The binder covers a patch of helix, strand and loop on its target, a CobQ/CobB/MinD/ParA nucleotide binding domain-containing protein. Nonpolar side chains share this surface with polar and charged ones. All structures and binding outcomes here are computed from modelled interfaces, and none is measured.

Target sequence: MFLCWSAKGGSGTTVVAASLALVLSHRRPTVLVDLAADAPAALGIAEPSGPGVVDWLASPTADAAALWRLATPATDTLQLLPRGQQTASTGLRWAELAAVLGEYDGTVVIDAGTGTPPSTLFEAATHRLLVTRPCYLALRRAVGCGVQPTGVVLVAEPGRALGARDVERALGAPVLAELPYDPAVARAVDAGLLATRLPRSLAHQIGQQVLRDAA

The binder is a 122-residue nanobody whose binding loops are CDR1, CDR2 and CDR3. Numbering runs sequentially along each chain and follows no antibody scheme.

Starting binder: EVQLVESGGGLVQPGGSLTLSCAASGFGFTFRAMAWYRQAPGKKRELVAGIFFFGATEYADSVKGRFTISRDNAKNSVYLQMNSLRAEDTAVYYCAAGRSPRTLGIDDMDYWGQGTLVTVSS

Co-folded model of the target and the binder:
Amino acid sequence: MFLCWSAKGGSGTTVVAASLALVLSHRRPTVLVDLAADAPAALGIAEPSGPGVVDWLASPTADAAALWRLATPATDTLQLLPRGQQTASTGLRWAELAAVLGEYDGTVVIDAGTGTPPSTLFEAATHRLLVTRPCYLALRRAVGCGVQPTGVVLVAEPGRALGARDVERALGAPVLAELPYDPAVARAVDAGLLATRLPRSLAHQIGQQVLRDAA
Amino acid sequence: EVQLVESGGGLVQPGGSLTLSCAASGFGFTFRAMAWYRQAPGKKRELVAGIFFFGATEYADSVKGRFTISRDNAKNSVYLQMNSLRAEDTAVYYCAAGRSPRTLGIDDMDYWGQGTLVTVSS
């Protein structure tokens, strides 16, 4: 199970999570869990209407089948669990979500968006990927979150950015990929990630061992 | 080229058992909802059993407790175990594939097999 988050908004978490899910879906059937609500646009699919994962989290009685019935196809090998419209922030069944996702016989990628992920979800993930720009303020916020990533994905920063080794030293985790910042992707919500080269660049950099461990 | 190929039909006595198989090719099988439909002479095609990609199953009331649907994603195959067969189970049985995680209606099915005949005669 892959968990993607960032400490600072605008770091590209959804682009990284969707790209990773696309790459992994070529190896195994993959589910992308969208807690940030941006994945449909990034994948170039219609915005799902109706309930989503957060609605399930807020329901005291919904079972595992009810979660999976929320799925929307993105490709033949990729399913999306959309966020939904519930705004509750307390009383959420994070441990049950982690259990249901952990029992799935396939690959799971979670777009946790901005902020420290729920601890039960974070601890259940085998790959905990911090998405960050290589700038001092973003890294200082990431260190301040008090959670340990298993790897880092850097999104390029123009100008005088910190090097990958400085980032690794600050976070105590390897930099697995450095991806270009593409403002056209950030503005071209309609175009979707399927039209970009980001999934291939991510696959090349993350390496076969991380992709095999997901298999 | 998409194919759904049913097998295992035949003649059986009332109270007997039969296993239908459906081999799928030419599409992504793992996220498909798979279903068995049947059509008796002079009747409309009706859902018998279905299985969603996440393993949940649905059965027509007339077959609950007698029929069991299963799938094997490694073999791209779906099966229908039919026990305690009755004369009213006589029909052509069709394998179908759809994408809905919620429903198994005829309009949700993208692909259909050619069918296999099951005859239950006293």

In the starting design, Thr30 of CDR1 rests on target Pro29, while Phe31 lies against target Pro29, Thr30, Val31, Thr77, Leu78, Gln79 and Tyr104. In CDR2, Phe53 meets target Ala71, and Phe54 covers the target helix at Ala65, Trp68 and Arg69. Pro101 and Arg102 of CDR3 both hydrogen-bond to target Arg69. Each variant is made from the best design so far and compared with it, and all mutations are in the binder.

## Variant 1: positions 28 and 31

Problem: How is binding affected by p.Gly28Asn together with p.Phe31Tyr?

Solution: Negatively, in the prediction. In CDR1, Gly28 only grazes target Asp76, whereas Phe31 sits in the broad patch around target Pro29 and Val31. The variant cannot be placed reliably on the target, so its contacts are unknown. An added hydroxyl may suit that patch poorly, but either mutation could be responsible. The starting design stays.

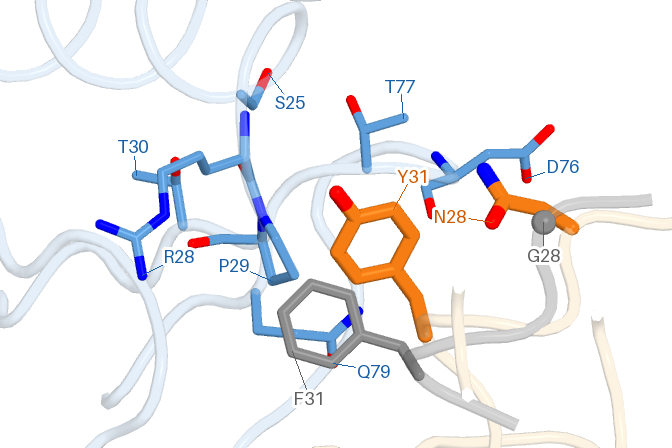
Close-up of p.Gly28Asn and p.Phe31Tyr, with old side chains gray, new ones orange and target residues, including Pro29, Asp76 and Gln79, blue. Only one of the repeated predictions is pictured each time, with dashes for its possible hydrogen bonds; only those that persist from model to model count as bonds in the text.

## Variant 2: position 53

Problem: True or false: p.Phe53His strengthens binding to the target.

Solution: False; predicted binding gets weaker. Phe53 of CDR2 leans on target Ala71, and where histidine would sit is uncertain. Its smaller, more polar ring is probably a poorer partner for a nonpolar surface. Phe53 is kept.

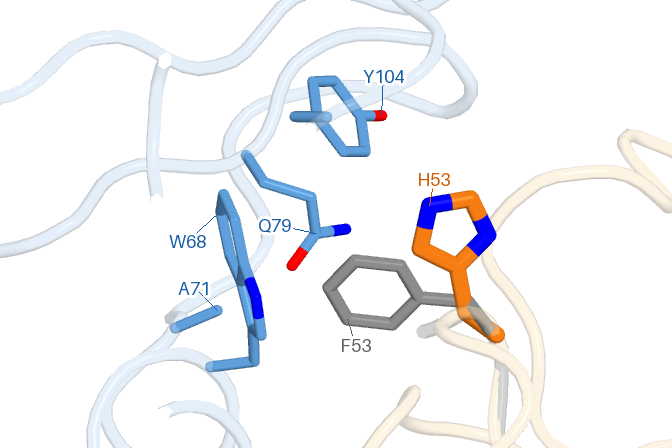
The p.Phe53His variant laid onto the earlier design's pose, with target Trp68, Ala71, Gln79 and Tyr104.

## Variant 3: position 30

Problem: Could p.Thr30Phe cost the binder some of its grip on the target?

Solution: No, the modelled grip tightens. Threonine at this CDR1 position reaches only target Pro29, while phenylalanine also meets target Tyr104. The larger ring plausibly buries more nonpolar surface, outweighing the contact that binder Phe31 loses with target Leu78. The mutation is carried forward.

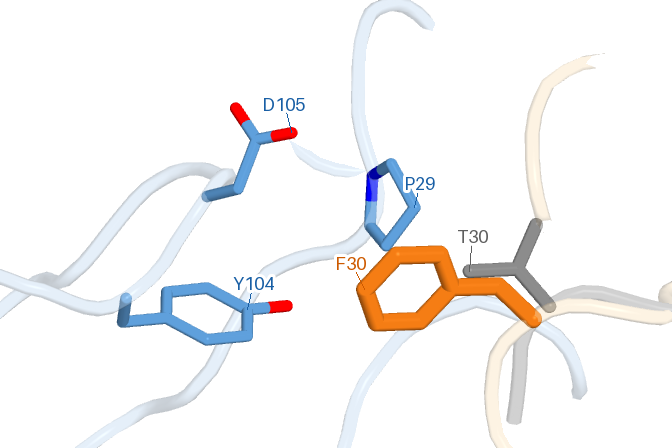
Close-up of p.Thr30Phe with target Pro29, Tyr104 and Asp105.

## Variant 4: position 31

Problem: Does p.Phe31Gln reduce the binder's affinity for the target?

Solution: Yes, predicted affinity falls sharply. Phe31 lies against target Pro29, Val31, Thr77 and Gln79, and no dependable arrangement emerges with glutamine. Burying an amide is costly unless it finds hydrogen-bond partners, which may explain the loss. Phe31 remains.

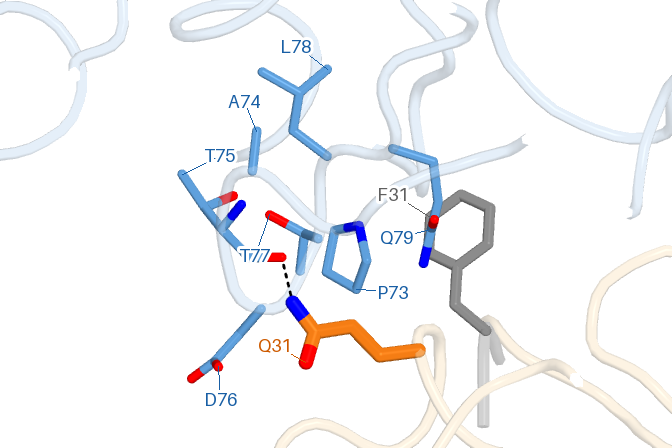
Close-up of p.Phe31Gln with the target stretch from Pro73 to Gln79.

## Variant 5: position 53

Problem: How is binding affected by p.Phe53Leu?

Solution: Very negatively, as computed. In the best design so far, Phe53 contacts target Trp68; the leucine variant has no trustworthy placement. Leucine is nonpolar but branched, so the result suggests that a flat ring matters beside the tryptophan. The mutation is dropped.

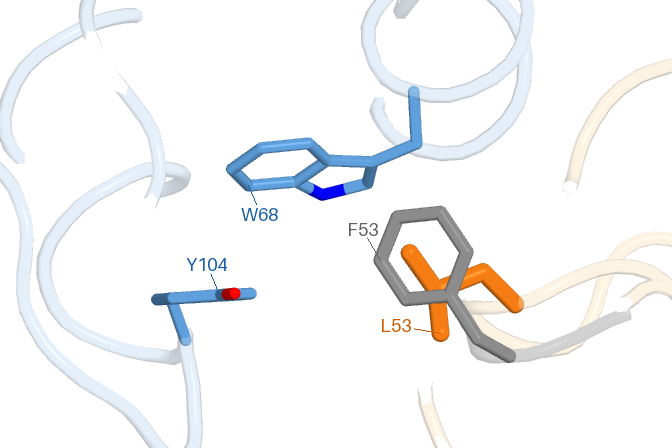
Close-up of p.Phe53Leu with target Trp68 and Tyr104.

## Variant 6: positions 30 and 53

Problem: True or false: combining p.Phe30Tyr and p.Phe53Tyr strengthens binding.

Solution: False; binding is predicted to be much weaker. Binder Phe30 touches target Pro29 and Tyr104, and binder Phe53 touches target Trp68, but the variant's contacts are unresolved. Each ring gains a hydroxyl that could crowd the interface or be stripped of water. Their effects cannot be separated, and both phenylalanines stay.

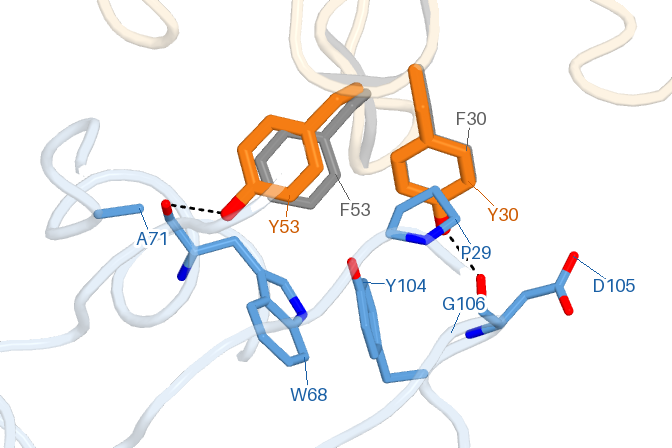
Close-up of p.Phe30Tyr and p.Phe53Tyr with target Pro29, Trp68, Ala71 and Tyr104.

## Variant 7: position 32

Problem: Could p.Arg32Tyr cost the binder some of its grip?

Solution: No, the grip is expected to tighten. Arg32 of CDR1 only brushes target Asp76, and tyrosine makes no lasting target contact. Elsewhere, binder Phe31 regains target Leu78, and binder Arg99 forms a salt bridge with target Asp76. The benefit therefore looks indirect, perhaps from reshaping the loop or removing a competing positive charge. Tyr32 is carried forward.

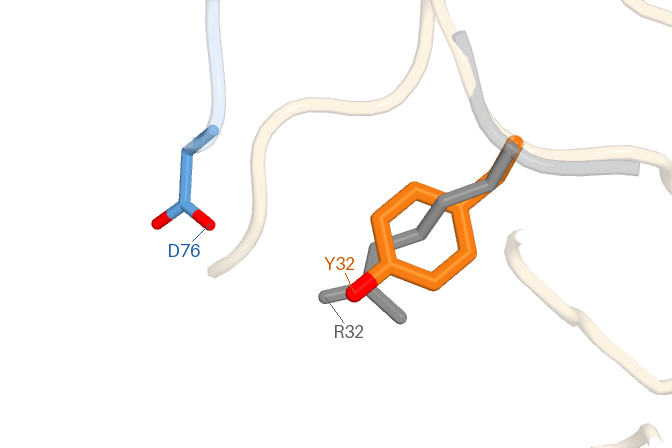
Close-up of p.Arg32Tyr with target Asp76.

## Variant 8: position 53

Problem: Does p.Phe53Met reduce affinity for the target?

Solution: Yes, computed affinity drops steeply. Phe53 now touches both target Trp68 and Ala71, while the methionine variant cannot be positioned with confidence. A flexible nonpolar chain seems, like leucine, unable to stand in for the rigid ring. Phe53 is retained.

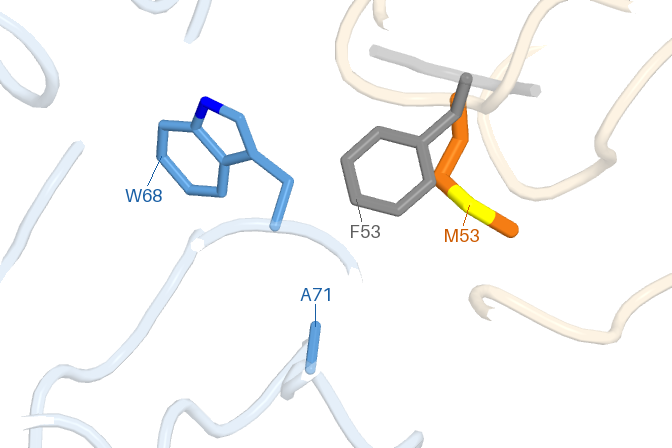
Close-up of p.Phe53Met with target Trp68 and Ala71.

## Variant 9: position 31

Problem: How is binding affected by p.Phe31Ile?

Solution: It isn't, really, according to the prediction. Isoleucine keeps target Thr77, Leu78 and Gln79, trades Pro29 and Val31 for Pro73 and Asp76, and hydrogen-bonds through its backbone to target Gln79. Binder Phe30 exchanges target Tyr104 for Arg28, binder Phe53 gains target Gln79 and Tyr104, and binder Pro101 loses its hydrogen bond to target Arg69. Gains and losses appear to balance, suggesting that another nonpolar shape can fit here. With no clear advantage to the change, Phe31 stays.

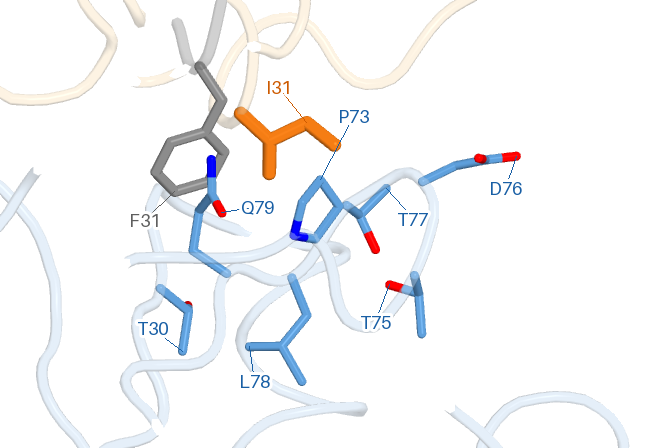
Close-up of p.Phe31Ile with target Pro73, Asp76, Thr77, Leu78 and Gln79.

## Variant 10: positions 56 and 101

Problem: True or false: p.Ala56Ser with p.Pro101Asn strengthens binding.

Solution: True, modelled binding improves. In CDR3, Pro101 rests on target Arg69 and hydrogen-bonds to it through its own backbone. Asn101 gives up that bond but stays against Arg69, and it hydrogen-bonds to the backbone of target Ala71 and to target Gln79. Binder Phe53 loses its Ala71 contact. Position 56 in CDR2 only skims target Ala65 and Arg69 with either residue. An amide that can donate and accept hydrogen bonds may suit this spot, though neither mutation is tested alone. Both are carried forward.

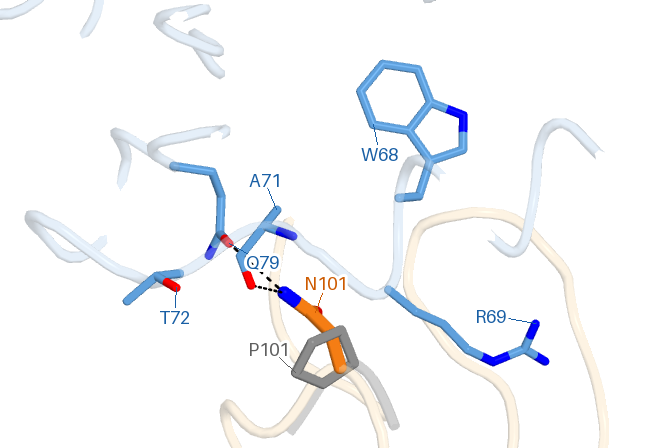
Close-up of p.Pro101Asn with target Arg69, Ala71 and Gln79.

## Variant 11: positions 30 and 54

Problem: Could p.Phe30Leu and p.Phe54Leu together cost the binder some of its grip?

Solution: Yes, the predicted grip loosens greatly. Binder Phe30 covers target Pro29 and Tyr104, and binder Phe54 covers target Ala65, Trp68 and Arg69. The variant yields no reliable complex. The smaller leucines may leave these surfaces poorly covered, but the loss cannot be assigned to either. Neither is kept.

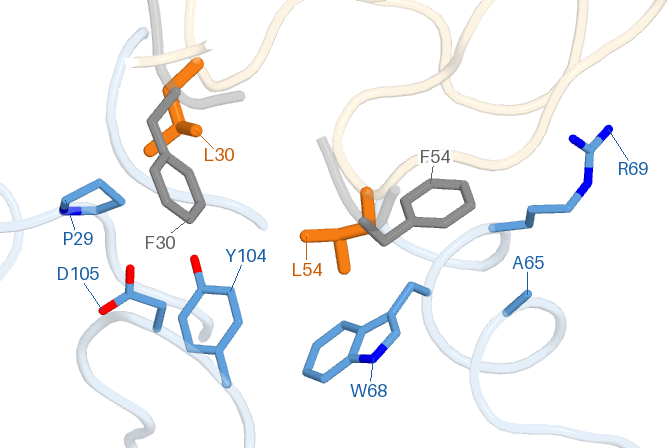
Close-up of p.Phe30Leu and p.Phe54Leu with target Pro29, Ala65, Trp68, Arg69 and Tyr104.

## Variant 12: position 101

Problem: Does p.Asn101Tyr reduce the binder's affinity?

Solution: Yes, affinity is expected to decrease a great deal. Asn101 sits against target Arg69 and hydrogen-bonds to target Ala71 and Gln79; tyrosine's contacts are uncertain. Much bulkier than asparagine or the earlier proline, it probably crowds the site and cannot reproduce the amide's bonds. Asn101 stays.

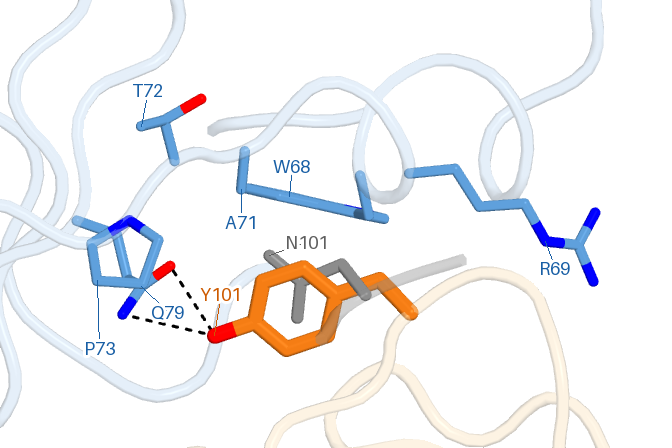
Close-up of p.Asn101Tyr with target Arg69, Ala71, Pro73 and Gln79.

## Variant 13: positions 101 and 102

Problem: How is binding affected by pairing p.Asn101Tyr with p.Arg102His?

Solution: Very negatively, in the model. Besides Asn101, this removes binder Arg102, which lies along target Arg69 and hydrogen-bonds to its backbone. Neither new side chain can be located reliably. Since Tyr101 alone fares far worse, this shows only that histidine does not rescue it. Both mutations are discarded.

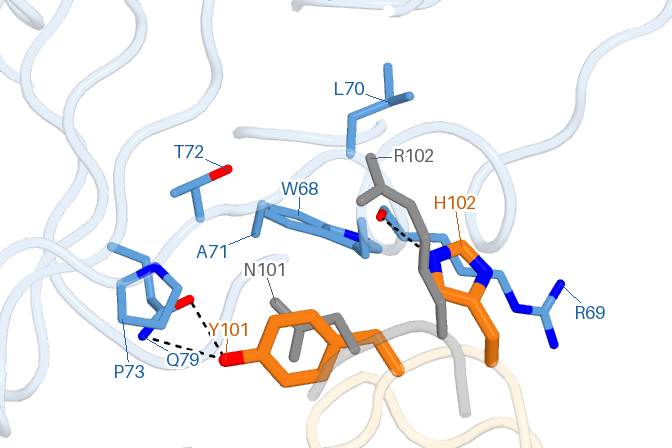
Close-up of p.Asn101Tyr and p.Arg102His with target Trp68 through Pro73 and Gln79.

## Variant 14: positions 30 and 53

Problem: True or false: p.Phe30Ile plus p.Phe53Leu strengthens binding.

Solution: False; computed binding gets far weaker. Branched side chains replace the rings that meet target Pro29 and Tyr104 (Phe30) and target Trp68 (Phe53), leaving the binder's placement in doubt. Leu53 alone causes a large predicted loss in an earlier variant, so little can be concluded about Ile30. The best design so far is unchanged.

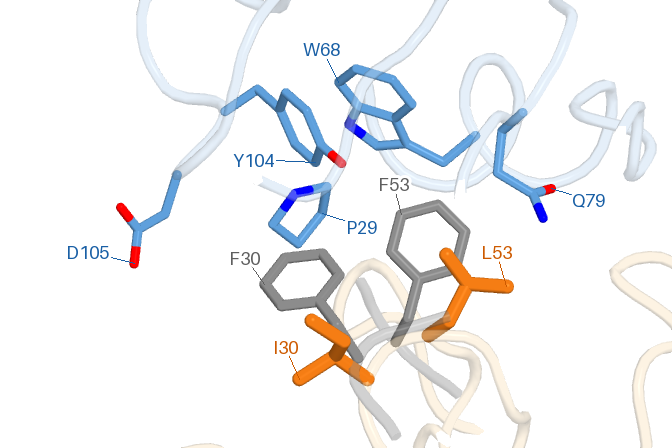
Close-up of p.Phe30Ile and p.Phe53Leu with target Pro29, Trp68 and Tyr104.

## Variant 15: position 53

Problem: Could p.Phe53Asn cost the binder some of its grip?

Solution: Yes, the modelled grip loosens severely. The ring beside target Trp68 gives way to a short polar side chain whose contacts cannot be established. Asparagine offers neither the aromatic face nor the nonpolar bulk that this position seems to need. Phe53 stays.

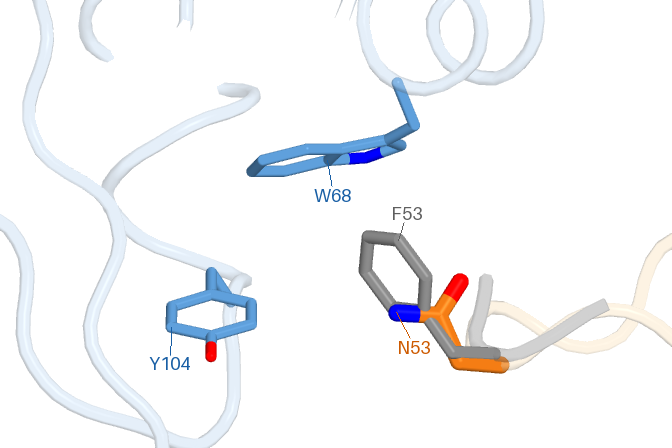
The p.Phe53Asn variant laid onto the earlier design's pose, with target Trp68 and Tyr104.

## Variant 16: positions 56 and 99

Problem: Does p.Ser56Ala with p.Arg99Met reduce affinity for the target?

Solution: No, predicted affinity increases. Arg99 of CDR3 rests on target Pro73 and forms a salt bridge with target Asp76. Met99 loses the charge pairing but lies against both residues. Position 56, alanine again, still makes only glancing contact with target Ala65 and Arg69. Methionine may suit the proline's nonpolar ring, and salt bridges exposed to water often contribute little, but the two mutations are not tested apart. Both are kept.

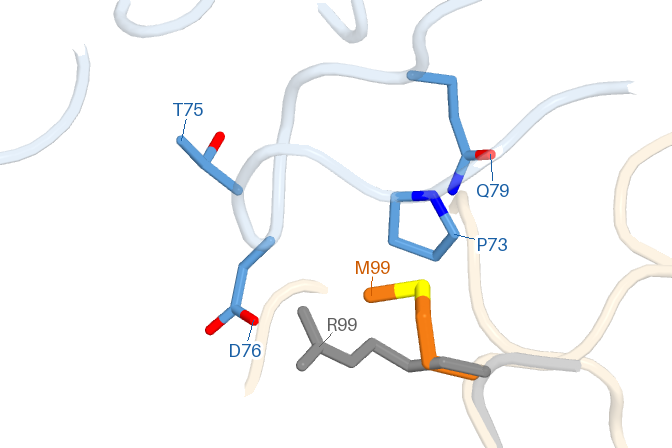
Close-up of p.Arg99Met with target Pro73, Thr75, Asp76 and Gln79.

## The overall best design

Variant 16 is the best of the series and is predicted to bind far better than the start. It carries p.Thr30Phe, p.Arg32Tyr, p.Arg99Met and p.Pro101Asn. Its interface is modelled with confidence and also includes a salt bridge from binder Glu58 to target Arg69.

Final binder: EVQLVESGGGLVQPGGSLTLSCAASGFGFFFYAMAWYRQAPGKKRELVAGIFFFGATEYADSVKGRFTISRDNAKNSVYLQMNSLRAEDTAVYYCAAGMSNRTLGIDDMDYWGQGTLVTVSS

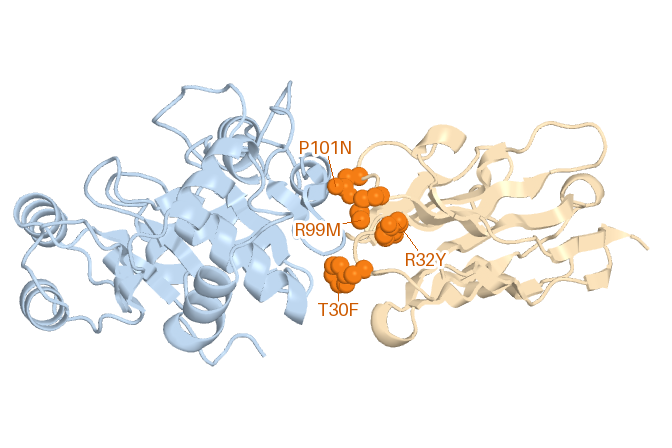
The whole final complex, with the target pale blue, the binder pale orange and side chains that differ from the start as orange spheres.

## What this target wants

The predictions favor an interface carried by nonpolar side chains at binder positions 30, 31, 53 and 54. Phenylalanine is most clearly preferred at 53, against target Trp68. At 30 it outperforms threonine and spans target Pro29 and Tyr104. Position 31, against the target's strands and adjoining loops, accepts phenylalanine or isoleucine. Phe54 covers the target helix, though it is never changed alone.

Around these, the predictions favor a compact hydrogen-bonding asparagine at 101 and methionine at 99, each introduced alongside a change at 56. Tyrosine is preferred to arginine at 32, apparently for indirect reasons. Binder Glu58 and Arg102 engage target Arg69, but their individual contributions are untested.

The predictions argue against histidine, leucine, methionine or asparagine at 53, polar glutamine at 31 and bulky tyrosine at 101. They also advise caution in turning the interface phenylalanines into tyrosines or leucines, since every variant that does so fares worse.